Researcher: The target is an HTH iclR-type domain-containing protein from Sphingopyxis, possibly a single domain of it.

Target sequence: MFDPDREKPSADYLLRAMAIMKSMDAGANLISEISYATALPVTTVIRTAAILADDRIIKATLVGSDVELSFIRRGLPLQP

Starting nanobody, numbered sequentially: QVQLVETGGGLVQPGGSLKLSCAASGSSISRYLMGWYRQAPGKQRELVATMFTDGVIYSEDSVKGRFTISRDNAKNTVYLQMNSLKPEDTAVYYCNADDPRYPGRDYWGQGTQVTVSS

Predicted starting complex, target first:
Amino acid sequence: MFDPDREKPSADYLLRAMAIMKSMDAGANLISEISYATALPVTTVIRTAAILADDRIIKATLVGSDVELSFIRRGLPLQP
Amino acid sequence: QVQLVETGGGLVQPGGSLKLSCAASGSSISRYLMGWYRQAPGKQRELVATMFTDGVIYSEDSVKGRFTISRDNAKNTVYLQMNSLKPEDTAVYYCNADDPRYPGRDYWGQGTQVTVSS
Repeated sequence: MFDPDREKPSADYLLRAMAIMKSMDAGANLISEISYATALPVTTVIRTAAILADDRIIKATLVGSDVELSFIRRGLPLQP
Repeated sequence: QVQLVETGGGLVQPGGSLKLSCAASGSSISRYLMGWYRQAPGKQRELVATMFTDGVIYSEDSVKGRFTISRDNAKNTVYLQMNSLKPEDTAVYYCNADDPRYPGRDYWGQGTQVTVSS
């Protein structure tokens, strides 16, 4: 009855997500800046960001010709 | 599982335009990070443009202002409008449907050749 549980985040995802969020805390918010700061390829940053956005941890916004990642603030519970 | 079929490639002169299509079947494209990649002979496959599930677009610097990714969810199709084509754009172009939460579960089309030559 072992299920490796496809809902569990992989260790690689967790490390990449932590690196991205740490770079955002340090002020690197554009995908290009995050890629440079983390030494991750742009495709890796985009892929990891898509998961973080799906989990509502961050949002992606078009800024000029790049994409900015920002944290979604926790506030009041969701209302109907 | 998603099947992707690219169409629209061909031979075009520099400065010309092409529009690539990626028709998907088996699952809705709205579930995936959709993207266009290209591979020139002897080079690694590189990202051209990608679209987040909410529609936010990222494009590589070399194609910004010339190439535009778009989608039609009702037709389950992703597009790449390619303008001001240069010989350096010559490559096989691939459509990709990527679920980054599950490594190894992304899907690729067969590719369509774009050749920019006078």

Every structure and binding effect here is computed rather than measured.

What happens with the nanobody edits Val56Phe in CDR2 and Arg101Leu in CDR3?

Modeller: Predicted binding is far weaker. Val56 rests against the target's Ala60 and Val67, while Arg101 touches its Ile51 and forms salt bridges with its Asp54 and Asp55. The variant cannot be placed reliably, and neither edit can be blamed individually.

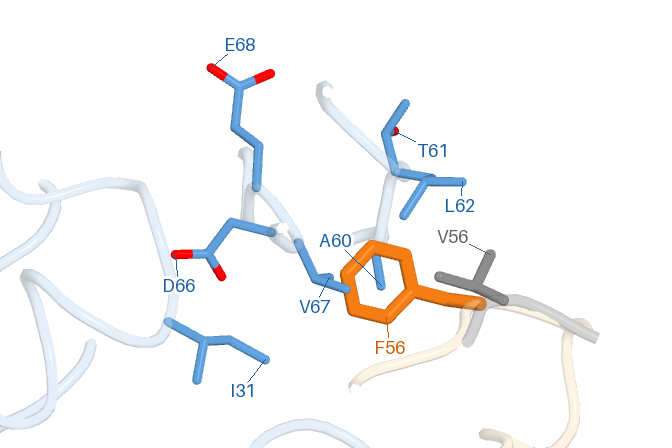
Val56Phe laid onto the earlier pose near target Ala60 and Val67, with the old side chain gray, the new one orange and target residues blue. These views use one predicted model apiece and draw its polar contacts as dashes; the description keeps to bonds found in a majority of the models.

Researcher: And Phe52Arg in CDR2, with Tyr102Trp in CDR3?

Modeller: That ranks far lower, with an uncertain pose. Phe52 covers the target's Ile31, Ile46, Ala49, Ala50 and Ala60, and Tyr102 meets its Arg6. A charge on that nonpolar patch is plausibly costly, though tryptophan may contribute.

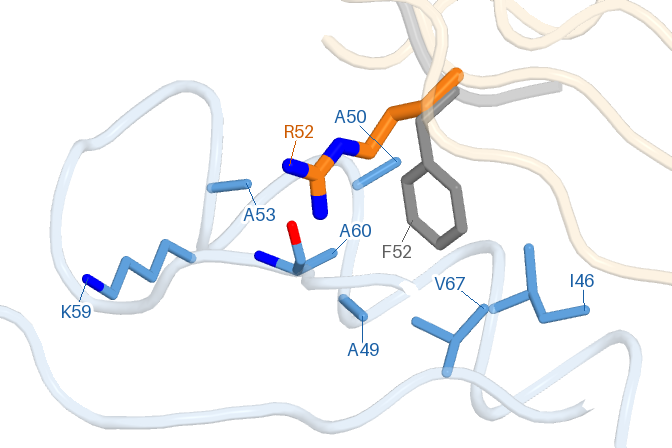
Phe52Arg laid onto the earlier pose near target Ile46, Ala49 and Ala50.

Researcher: What about Phe52Trp and Tyr58Met, both in CDR2?

Modeller: The pair scores below the best design so far. Tyr58 lies against the target's Ile31, Val42, Ile46 and Val67, sharing a patch with Phe52. Both replacements are hydrophobic, so shape may matter, but no dependable pose emerges.

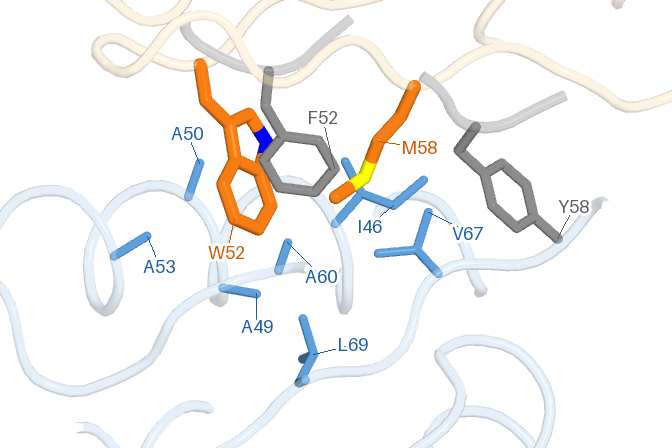
Phe52Trp and Tyr58Met with target Ile46, Ala50 and Val67.

Researcher: How does Pro100Leu in CDR3 fare?

Modeller: It is predicted to be harmless, with no clear gain. Proline contacts the target's Arg47 and Ile51; leucine contacts Ala50 and Ile51. That looks like an even trade, and proline stays.

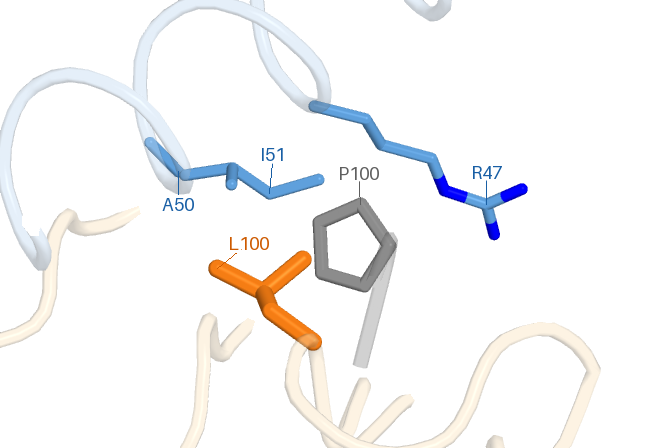
Pro100Leu with target Arg47, Ala50 and Ile51.

Researcher: Next, Phe52Tyr with Tyr102Trp?

Modeller: This is computed to be highly unfavorable, and the pose is unresolved. Tyrosine would bring a hydroxyl to Phe52's nonpolar patch. However, Tyr102Trp also appears in round two and could account for both drops.

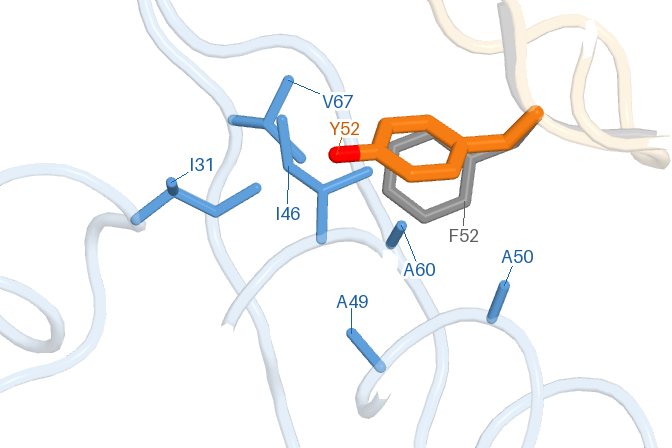
Phe52Tyr laid onto the earlier pose near target Ile31, Ile46 and Ala60.

Researcher: Leu33Thr in CDR1, together with Arg101Gln?

Modeller: They rank far lower, without a trustworthy placement. Threonine offers less nonpolar surface to the target's Ile46, which Leu33 touches, and glutamine cannot form Arg101's salt bridges. Their effects cannot be separated.

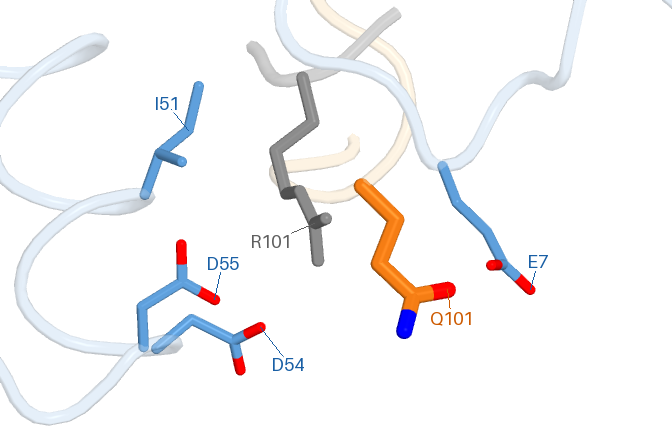
Arg101Gln laid onto the earlier pose near target Ile51, Asp54 and Asp55.

Researcher: And Leu33Trp alone?

Modeller: It is predicted to be very harmful. Leucine fits against the target's Ile46, and the large indole ring may lack room there. That remains an inference, since the new pose is unreliable.

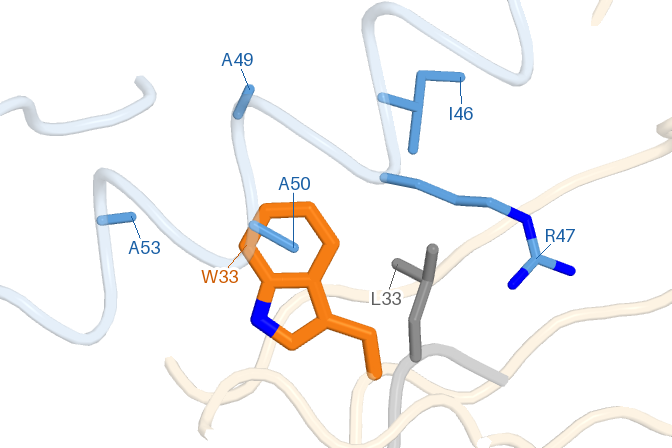
Leu33Trp with target Ile46, Arg47 and Ala50.

Researcher: What does Arg101Ile do?

Modeller: Predicted binding is essentially unchanged, so arginine stays. Isoleucine gives up the salt bridges and the contact with target Ile51, only grazing target Asp54, while the nanobody's Pro100 gains target Ala50. The salt bridges thus seem dispensable, and their loss alone is unlikely to explain rounds one and six.

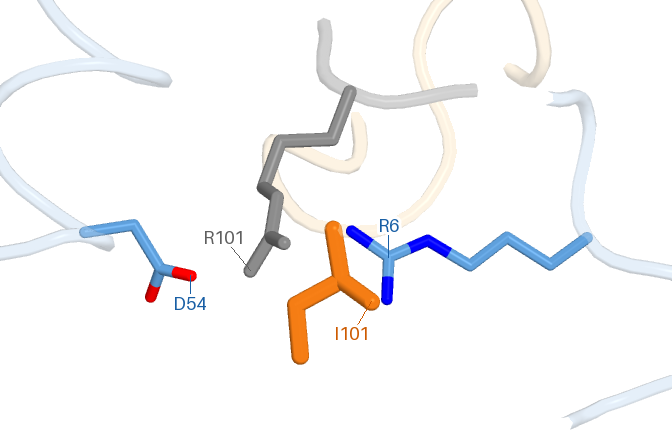
Arg101Ile near target Arg6 and Asp54, with the old binder laid onto the new pose.

Researcher: Suppose the nanobody takes Asp54Glu in CDR2, plus Arg101Phe?

Modeller: It scores below the best design so far. Its Asp54 brushes the target's Ala60, whereas glutamate finds no lasting contact. Phe101 lies against the target's Arg6, Ile51 and Asp54 without salt bridges. Since isoleucine is tolerated there, these contacts leave the drop unexplained.

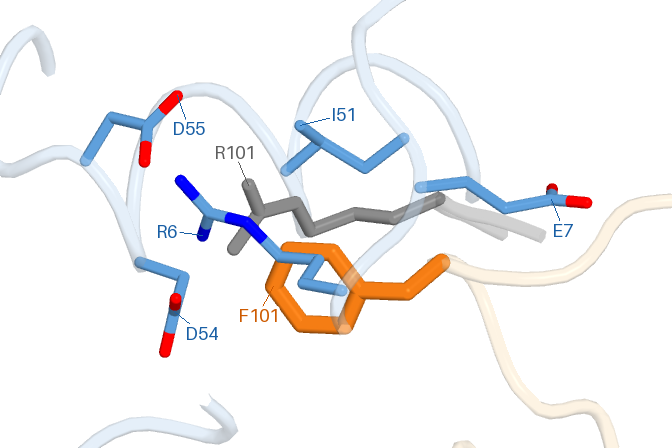
Arg101Phe with target Arg6, Ile51 and Asp54.

Researcher: How about Phe52Tyr with Tyr58Phe?

Modeller: Predicted binding is much weaker, and the placement is doubtful. The pair adds one hydroxyl and removes another over the patch around target Ile31 and Ile46. Both Tyr52 variants fare badly, suggesting that polarity is unwelcome there, but neither isolates it.

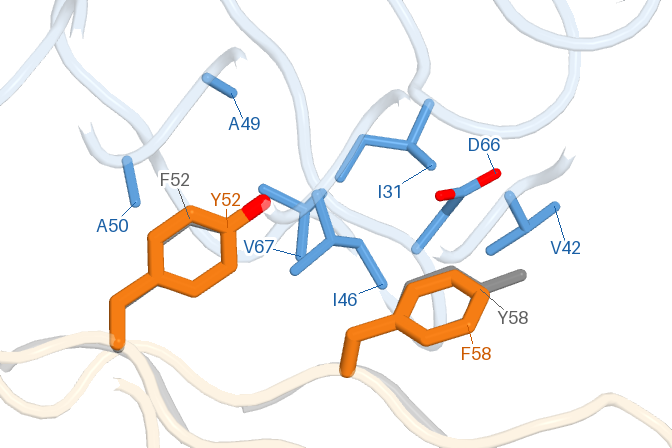
Tyr58Phe and Phe52Tyr with target Ile31, Val42, Ile46 and Val67.

Researcher: Ile57Asp in CDR2 and Pro103Ile in CDR3?

Modeller: They rank about the same and are not kept. Ile57 skims the target's Leu62 and Val67; aspartate skims only Leu62. Pro103 grazes target Arg47, whereas isoleucine meets Ser10 and makes a backbone hydrogen bond with Lys8.

The pose shifts: the nanobody's Pro100 and Arg101 reach target Tyr13, and Arg101 bonds backbone to backbone with target Ser10. Meanwhile, its Leu33, Phe52 and Val56 lose target Ile46, Ile31 and Val67, respectively. Gains and losses seem to cancel.

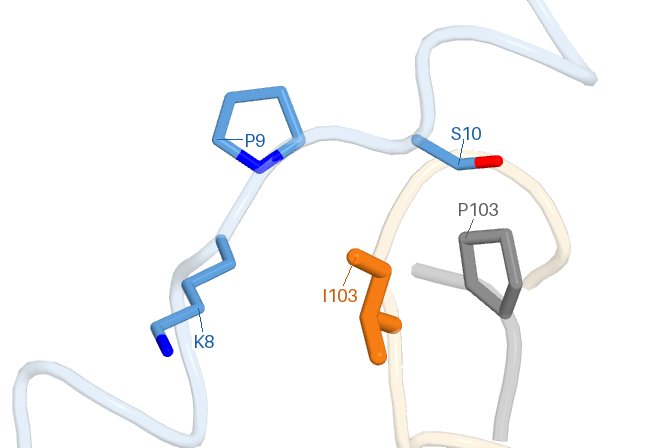
Pro103Ile near target Lys8, Pro9 and Ser10, with the old binder laid onto the new pose.

Researcher: What of Phe52Ile with Asp98Tyr in CDR3?

Modeller: The pair ranks higher and becomes the best design so far. Ile52 contacts the target's Ile46 and Val67, a narrower footprint than phenylalanine's. Tyr98 sits against target Arg47 as aspartate does, but offers a ring that may suit arginine's flat, charged end. The nanobody's Pro100 gains target Ala50, and its Leu47 loses target Thr43. Either edit could drive the improvement.

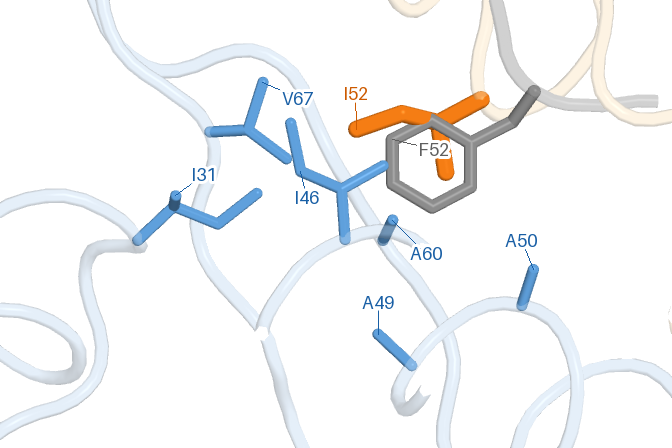
Phe52Ile with target Ile31, Ile46 and Val67.

Researcher: On that design, Tyr102Pro?

Modeller: It is computed to be strongly unfavorable. Tyrosine only brushes the target's Asp5, Arg6 and Glu7, and proline just Glu7. Yet the nanobody's Leu33, Pro100 and Pro103 lose target Ile46, Asp54 and Ile51, respectively. Proline's restricted backbone may distort CDR3.

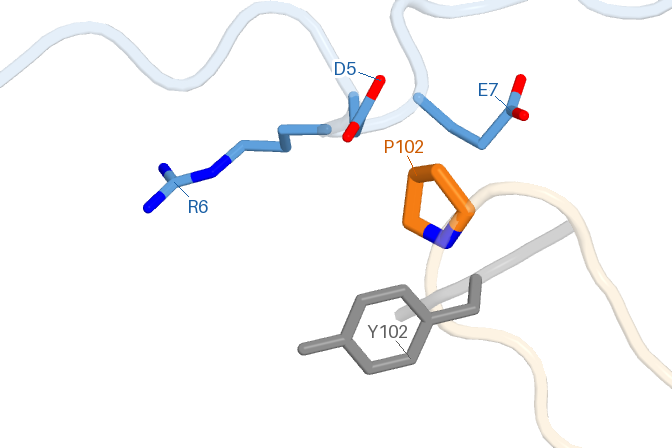
Tyr102Pro with target Asp5, Arg6 and Glu7.

Researcher: And Pro100Leu in this background?

Modeller: Here it is predicted to be helpful, and is carried forward. Both residues contact the target's Ala50, Ile51 and Asp54. The nanobody's Pro103 gains target Tyr13, while its Val56 loses target Thr61. Leucine may fit more snugly or free the loop; its neutrality in round four suggests that the benefit depends on the edits at 52 and 98.

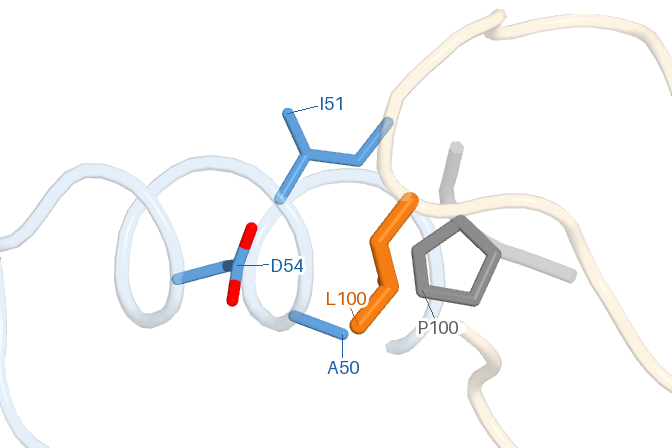
Pro100Leu with target Ala50, Ile51 and Asp54.

Researcher: Arg31His in CDR1?

Modeller: It scores level with the best design so far, and arginine stays. Neither side chain holds a contact with the target, which probably explains the indifference.

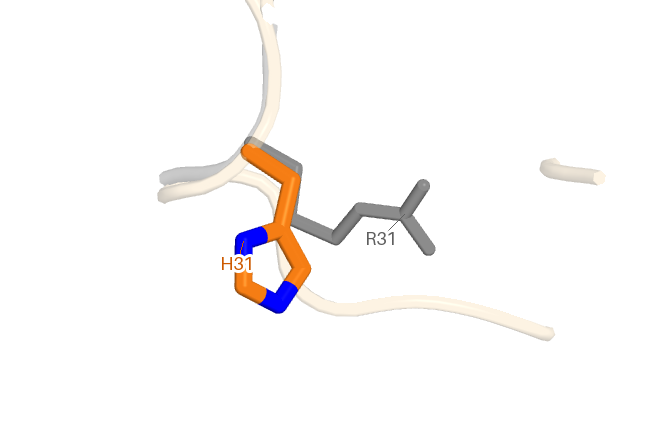
Arg31His, with no target residue close enough to draw.

Researcher: What about Tyr58Trp with Gly104Phe in CDR3?

Modeller: Predicted binding is stronger, and both edits are kept. Trp58 retains the target's Val42, Ile46 and Val67 but releases Ile31. Gly104 only grazes target Lys8, whereas phenylalanine lays a ring against Tyr13 and Ile51, plausibly burying more nonpolar surface.

The nanobody's Pro103 gives up those two residues, and its Leu33 loses target Ile46. Its framework Tyr37 now hydrogen-bonds to target Arg47, which its Asp106 also touches. The credit cannot be divided between the edits.

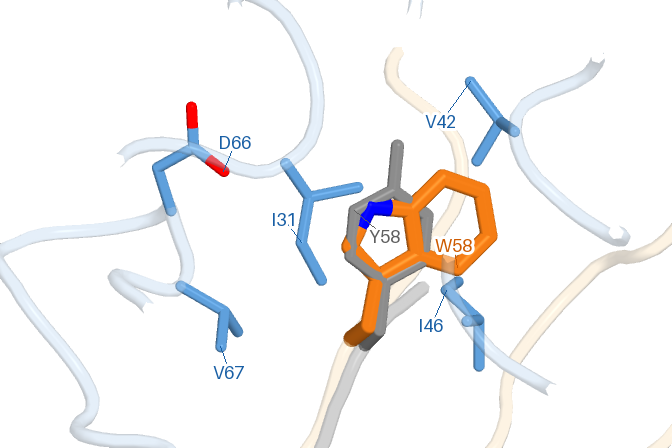
Tyr58Trp with target Val42, Ile46 and Val67.

Researcher: Which design is best overall?

Modeller: The one carrying Phe52Ile, Tyr58Trp, Asp98Tyr, Pro100Leu and Gly104Phe. It ranks far higher than the start, with a confidently predicted interface.

Final sequence: QVQLVETGGGLVQPGGSLKLSCAASGSSISRYLMGWYRQAPGKQRELVATMITDGVIWSEDSVKGRFTISRDNAKNTVYLQMNSLKPEDTAVYYCNAYDLRYPFRDYWGQGTQVTVSS

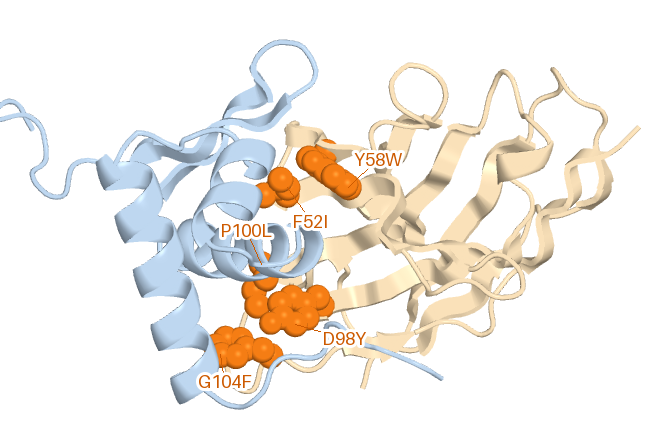
The whole final complex, with the target pale blue, the binder pale orange and side chains differing from the start as orange spheres.

Researcher: So what does this target want from a binder?

Modeller: The predictions favor hydrophobic cover for two patches. The nanobody's Ile52, Val56 and Trp58, alongside Thr50, cover the one formed by target Val42, Ile46, Ala60 and Val67. Its aliphatic Leu100 and aromatic Phe104 cover the other, around target Ala50, Ile51 and Tyr13.

Between them, target Arg47 takes Leu33 and Tyr98 against its side chain, hydrogen bonds from Tyr37 and Asn96, and a salt bridge from Asp106. Nanobody positions 31 and 101 seem less dependent on arginine.

The predictions argue against tryptophan at nanobody position 33 and proline at 102. More tentatively, since these appear only in paired edits, they disfavor polar or larger side chains at 52 and tryptophan at 102.